Substitutions in a helical minibinder against an actinomycete glyoxalase

The target was a glyoxalase from Actinomycetes, possibly one domain of the protein: MFKTVLTVVEDLAAAKAAWSAILGDPSTDSPYYVGWTDGDHEVGLTPVQDPADKGSVAYWHTSDIDAAMSGVVDAGGSRVKEPQDVGGGRLVAVVADPEGNRIGLIQDPA

The starting binder had 75 residues: SAALADAALELYRRLGAFLYPRYMVELLKDEFGDAGEFAEALEEALEEYEARGSDSKAEFYRILERKLERWKRRQ

In silico complex, binder last:
């Protein structure tokens, strides 16, 4: 289930202008996060702090984050960020396909 | 007043997974006010988190929730 595309950028103002040309005015517009919502989906921009985080990651909802990560590794991918509780029992992880394209995973509590 | 703490935690639930704790605190101040005891509670949460040397967002959330619940009781 598609949830959020987060794009971590060096130049927030430039990225905001580019994405606004497609998505219109953001629903959240701050120096630390610019976001657009469309139903249950969100597109977000945030300034880079760790260069390893730069770029776009699509986050997908999963009911079993460990199984999802194992499946990607079995297919030749890798684990980029292990599952972490980010508050309220929500787990977040990142894997990569064999070419290094990142895939985000979110598991909410039952 | 008590509604501010609830709204801040709800915004955290939406975006906290994606933002560094410093960025999350700055966003909360931008949305709900960057001065006064509420903003001070947000900064205190970040300061306590950083003083622990943790990189656990679950820990940041627990600290934030505690600071905001304490602030609520004073209202």

The site lay mostly on the target's strands. Binder Phe18, in helix 1, rested on target Thr4, Leu6, Tyr59 and Ile106, while Arg14 reached target Thr28 and Glu42. The following loop and helix 2 met target Tyr32, Tyr33 and the stretch around Gln49, and helix 4 ran along target Asp85 to Gly87. Every structure and every gain, loss or tie described here was computed, not measured.

The first round, Y20L+E26L+K57S, gave lower predicted affinity than the starting design. Binder Tyr20, in the loop, had hydrogen-bonded to target Asp53 and the backbone of Gln49 and Asp50; leucine merely lay against Gln49. Binder Leu26 kept the contact with target Tyr32, and Ser57 added a hydrogen bond to the target's Val86 backbone, but binder Tyr23 slipped off target Pro47. No single substitution could be blamed.

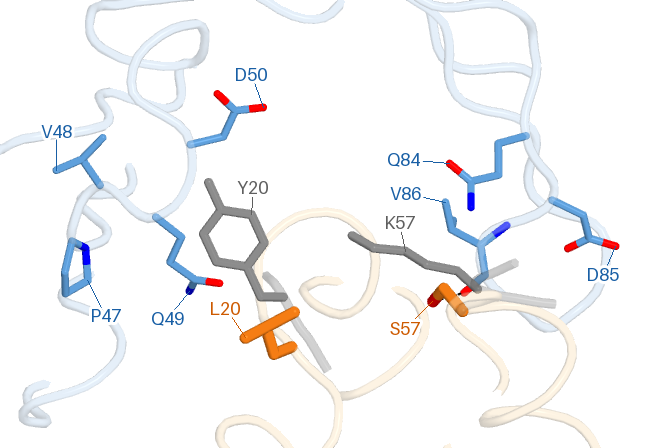
Y20L and K57S near target Gln49, Asp50 and Val86, with old side chains gray, new ones orange and target residues blue. Only one of the repeated predictions is pictured each time, with dashes for its possible hydrogen bonds; the text counts only contacts that most of the models share.

Y20T alone was superior by the score and became the incumbent. Threonine gave up the tyrosine's hydrogen bonds and only grazed target Gln49. The contacts did not explain the gain, but those bonds were evidently dispensable, perhaps because exposed polar groups are about as well satisfied by water.

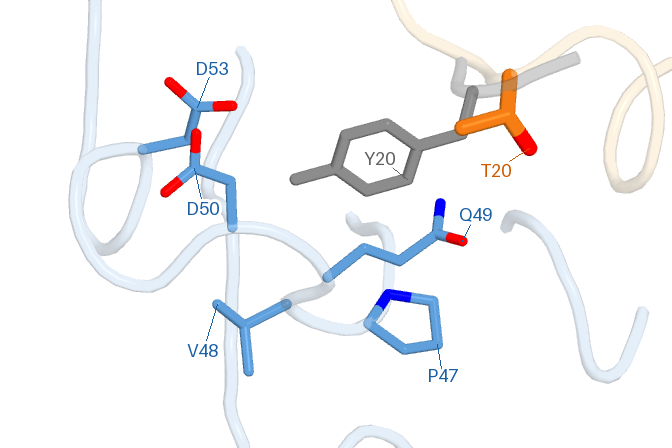
Y20T beside target Gln49, Asp50 and Asp53.

L4P was predicted to be neutral and was not kept. Neither residue made steady target contact, and proline is often tolerated in a helix's first turn.

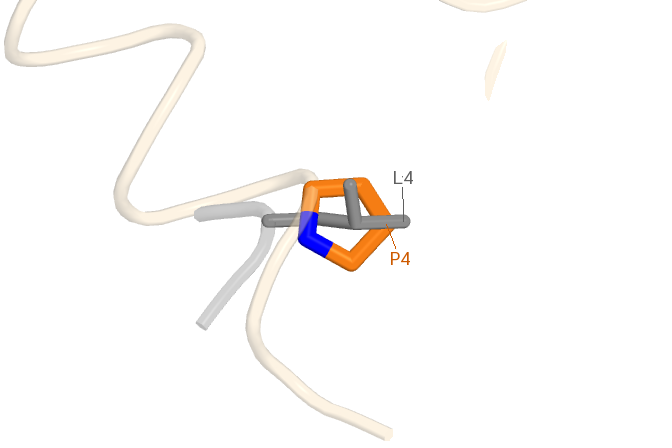
L4P, with no target residue close enough to draw.

With L15A+Y23Q+Y61R, predicted affinity was far lower. In helix 2, binder Tyr23 had covered target Tyr32, Pro47 and Gln49, whereas glutamine offered only a hydrogen bond to Gln49. Binder Ala15 still touched target Tyr33, and Arg61, in helix 4, kept target Gly87 but lost Gly88. Removing a leucine and two aromatic rings together probably cost too much packing surface.

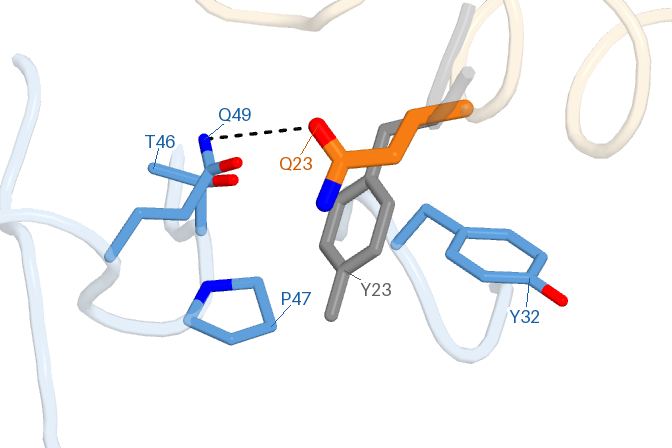
Y23Q with target Tyr32, Pro47 and Gln49.

Y49F left predicted affinity essentially unchanged and was set aside. This binder position, in helix 3, had no lasting contact with the target, with or without its hydroxyl.

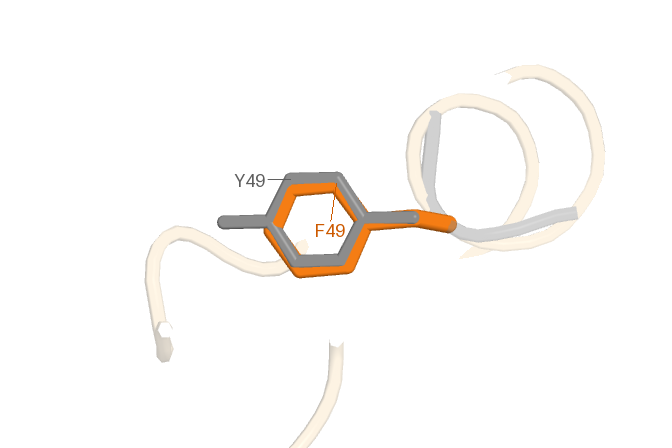
Y49F, with no target residue within drawing range.

L19D was predicted to be strongly deleterious. The binder's loop leucine had lain against target Tyr33; aspartate hydrogen-bonded to target Thr46 instead, and binder Tyr12 lost its bond to the target's Val86 backbone. A new hydrogen bond was probably poor compensation for losing nonpolar packing and stripping water from a carboxylate.

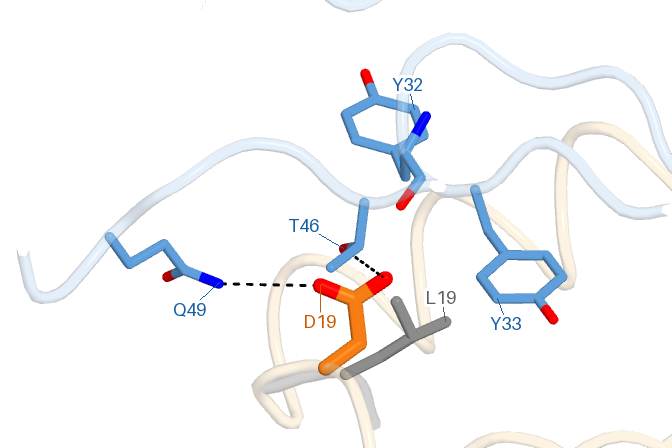
L19D among target Tyr32, Tyr33 and Thr46.

The next round, Y12W, was inferior by the score. Tryptophan preserved the hydrogen bond from helix 1 to the backbone of target Val86, and binder Leu19 even picked up target Thr46. The contacts left the loss unexplained, though the larger ring may have fitted less comfortably.

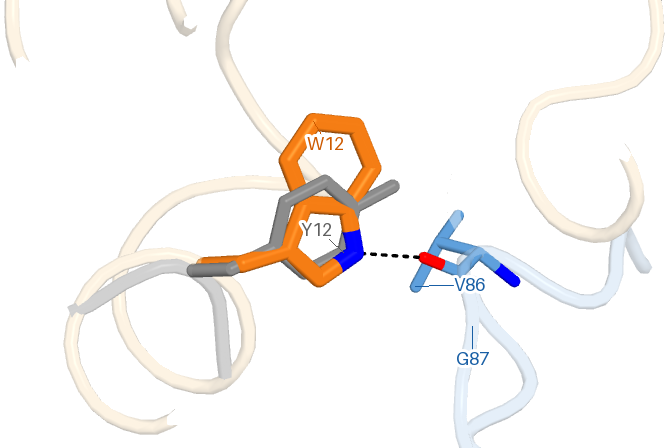
Y12W next to target Val86 and Gly87.

T20S tied with the incumbent by the score, so threonine stayed. Serine turned a glancing contact with target Gln49 into a hydrogen bond, again suggesting that hydrogen bonds from this binder position counted for little.

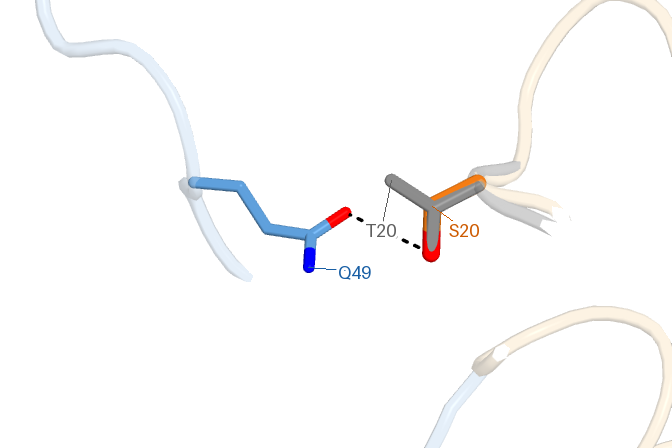
T20S beside target Gln49.

For R13Q+L15A+Y61M, predicted affinity was lower. Binder residue 13 kept its hydrogen bond to target Arg90, which used the binder's main chain. Binder Ala15 presented less surface to target Tyr33, and Met61 held target Gly87 without Gly88. New contacts from binder Leu27 to target Tyr33 and from binder Asp30 to target Ser30 did not make up the difference.

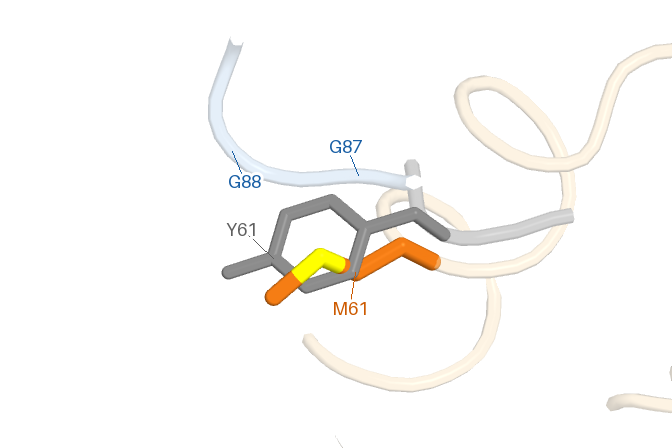
Y61M with target Gly87 and Gly88.

R14Q+L27A+E31F was predicted to be deleterious. Binder Arg14 had hydrogen-bonded to target Thr28 and formed a salt bridge with Glu42; the shorter, uncharged glutamine scarcely reached Glu42. Binder Leu27 and Glu31, in helix 2, had only brushed the target, so the arginine was the likeliest source of the loss, although it was not changed alone.

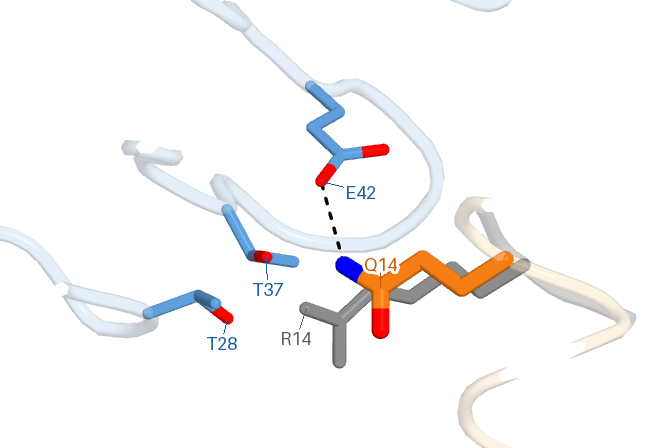
R14Q with target Thr28, Thr37 and Glu42.

E26I+L27F+Y61L proved far inferior by the score. Binder Ile26 stayed on target Tyr32, and Phe27 gained packing against target Thr28 and Ser30. Across the interface, however, binder Leu61 lost target Gly88 and binder Ala17 left target Val86. Added bulk on helix 2 may have shifted the binder, or the flat Tyr61 ring may have been needed against the exposed glycine backbone.

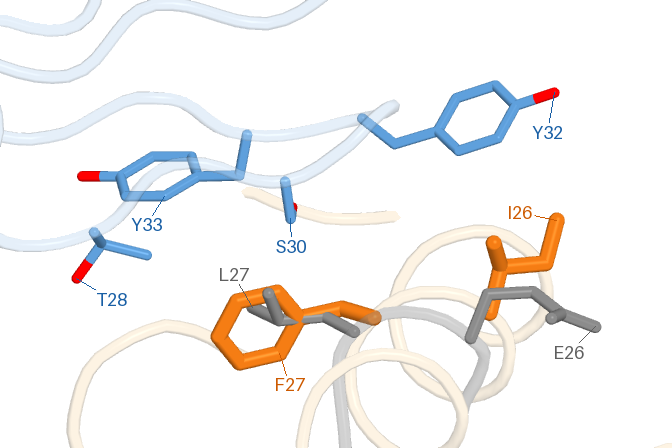
L27F and E26I near target Thr28, Ser30, Tyr32 and Tyr33.

F18K by itself sent predicted affinity much lower. Binder Phe18 had packed against target Thr4, Leu6 and Tyr59, and lysine retained Thr4 and Leu6 but not Tyr59. A flexible, charged chain was probably a poor substitute for a ring on this largely nonpolar patch of sheet.

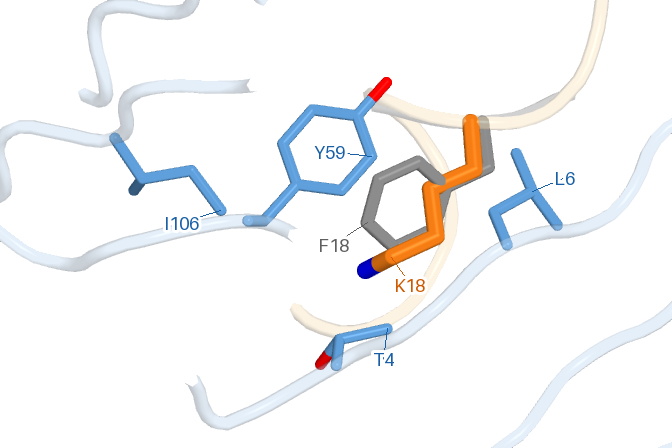
F18K over target Thr4, Leu6, Tyr59 and Ile106.

R13W+L15W+F18Y was predicted to be neutral and was not adopted. Binder Trp13 added packing on target Gly88, Arg90 and Pro109, while Trp15 kept target Tyr33 and reached Thr28 and Glu42. Binder Tyr18 preserved the phenylalanine's packing and hydrogen-bonded to target Lys3 and Thr4. The aromatic set was tolerated, but its extra contacts brought no net benefit, and individual effects may have cancelled.

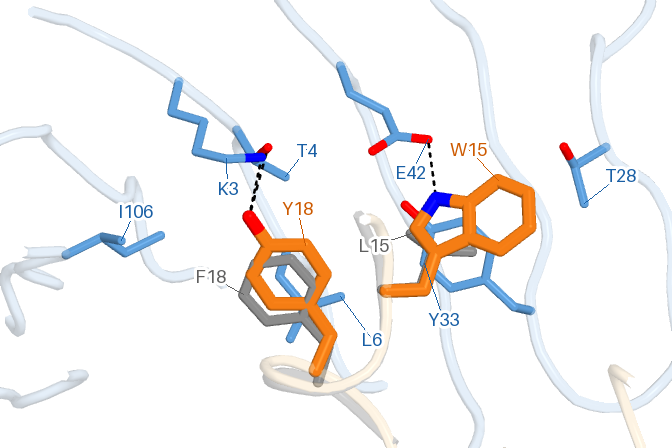
F18Y and L15W with target Lys3, Thr4, Leu6, Thr28, Tyr33 and Glu42.

A3G+L42V+W71Y gave higher predicted affinity and became the incumbent, with Thr20 retained. These binder positions, in helices 1, 3 and 4, made no steady target contact before or after. A hydrogen bond appeared between binder Asp30 and target Ser30, but it had also appeared with R13Q+L15A+Y61M. The gain may have come from a subtle adjustment of the binder's fold and could not be assigned to one substitution.

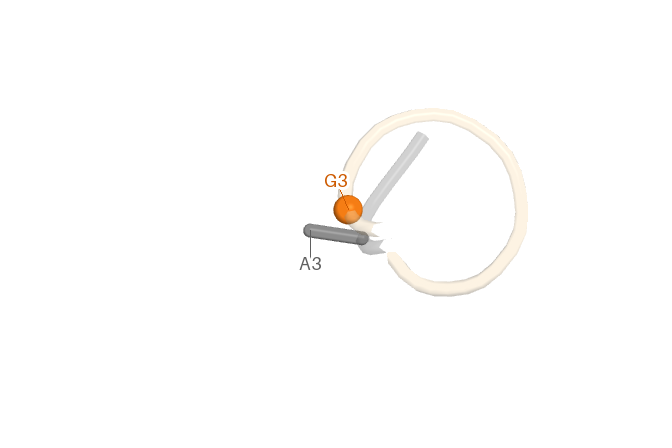
A3G, with no target residue near enough to show.

E31V made no appreciable difference to predicted affinity and was dropped. Binder Glu31 had only skimmed target Thr28 and Asp29, and valine lost even that, while binder Leu27 settled against target Tyr33.

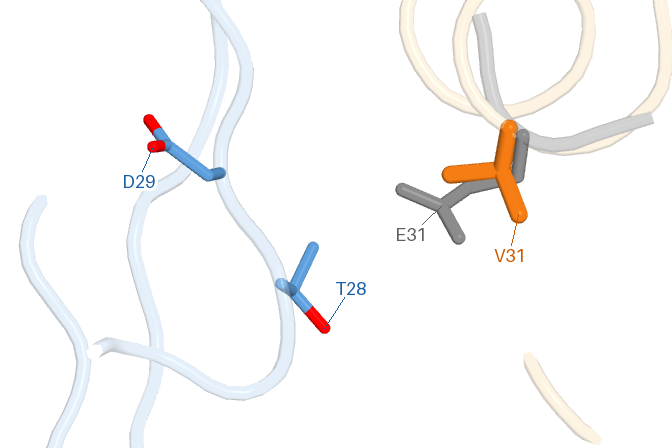
E31V near target Thr28 and Asp29.

L15N+F18Q+K57L was predicted to be severely deleterious. Binder Asn15 added a hydrogen bond to target Tyr33, and Gln18 made one to target Tyr59 but lost Thr4. Binder Leu57 touched target Val86 as lysine had, while the bond from binder Asp30 to target Ser30 vanished. As with L19D, polar groups seemed poor replacements for nonpolar packing, even when they found partners.

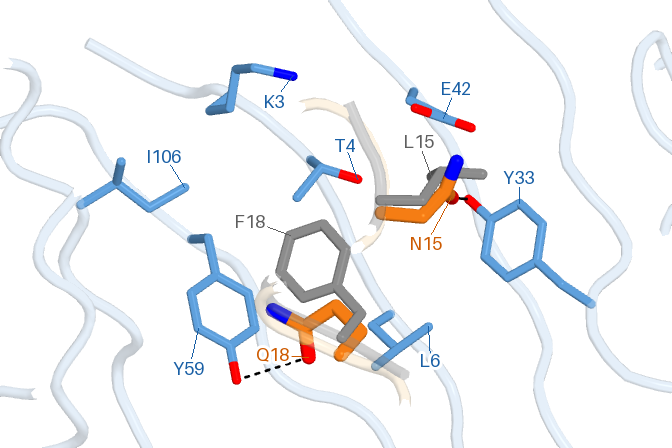
F18Q and L15N with target Thr4, Leu6, Tyr33 and Tyr59.

By the score, R14Q+F18L+Y61F was much inferior. Binder Gln14 forfeited the salt bridge to target Glu42, the hydrogen bond to Thr28 and a main-chain bond to Lys3. Binder Leu18 reached the same target residues as phenylalanine, with a smaller surface. Binder Phe61 lost target Gly88 despite keeping a ring, hinting that the tyrosine hydroxyl mattered for that contact. Any of the three could have contributed.

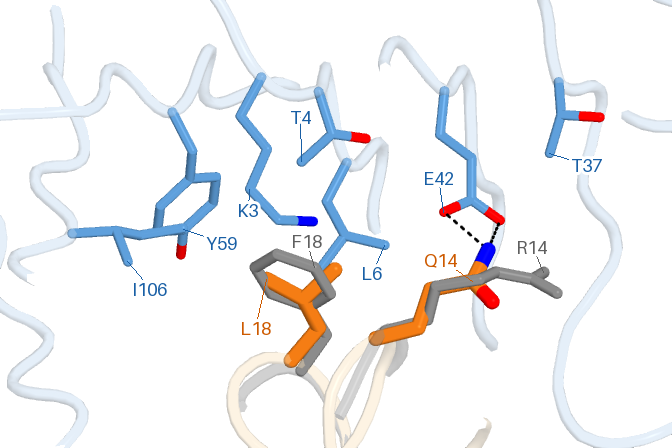
F18L and R14Q with target Lys3, Thr4, Leu6, Glu42 and Tyr59.

A17I lowered predicted affinity. Binder Ala17 had touched only target Val86; isoleucine extended to Arg90, Val92 and Ile106, and binder Arg13 gained a salt bridge to target Asp108. The added contacts did not account for a loss, but a β-branched side chain may have crowded the site or strained helix 1.

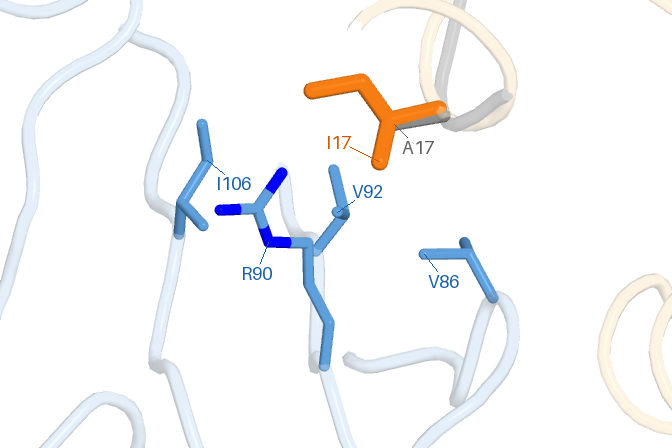
A17I among target Val86, Arg90, Val92 and Ile106.

D30E was neutral by the score, and the incumbent stood. The longer acid on helix 2 lay against target Ser30 instead of hydrogen-bonding to it, suggesting that this bond was worth little.

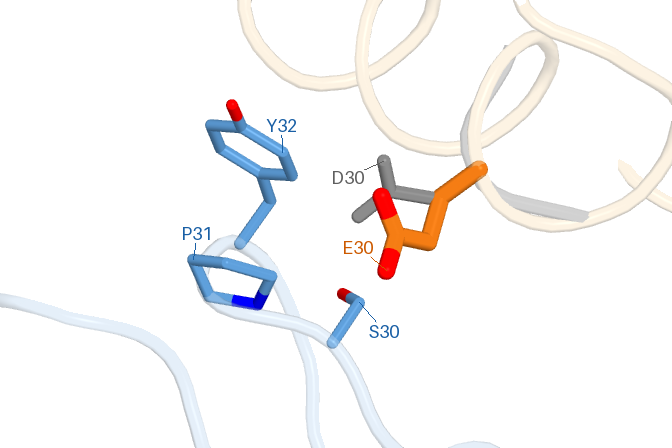
D30E beside target Ser30, Pro31 and Tyr32.

The best design overall carried A3G+Y20T+L42V+W71Y and was far superior to the start by the score, with a confidently modelled interface: SAGLADAALELYRRLGAFLTPRYMVELLKDEFGDAGEFAEAVEEALEEYEARGSDSKAEFYRILERKLERYKRRQ

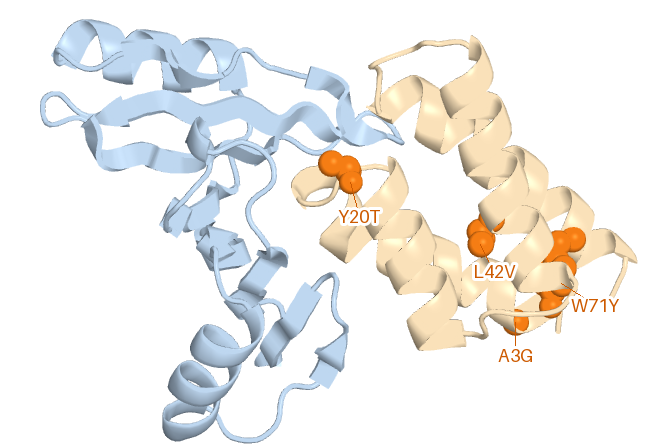
The final complex, with the target pale blue, the binder pale orange and side chains that differ from the start as orange spheres.

Taken together, the predictions favored a binder with an aromatic ring at position 18 over target Thr4, Leu6 and Tyr59, and leucine at 19 against target Tyr33. Introducing a charge at either position was very costly. Near target Val86 they preferred tyrosine to tryptophan at binder position 12 and alanine to isoleucine at 17. Beside target Gln49, they favored a small polar residue at binder position 20, either threonine or serine.

Less certainly, because the substitutions came in groups, they favored binder Arg14 against target Glu42 and Thr28, a large hydrophobic residue at 15 on target Tyr33, Tyr23 across target Tyr32, Pro47 and Gln49, and Tyr61 on target Gly87 and Gly88. Binder positions 4, 30, 31 and 49 tolerated the changes tried, and smaller residues at 3, 42 and 71 helped as a set. The things to avoid, on these predictions, were trading nonpolar packing for hydrogen bonds and enlarging side chains merely to touch more of the target.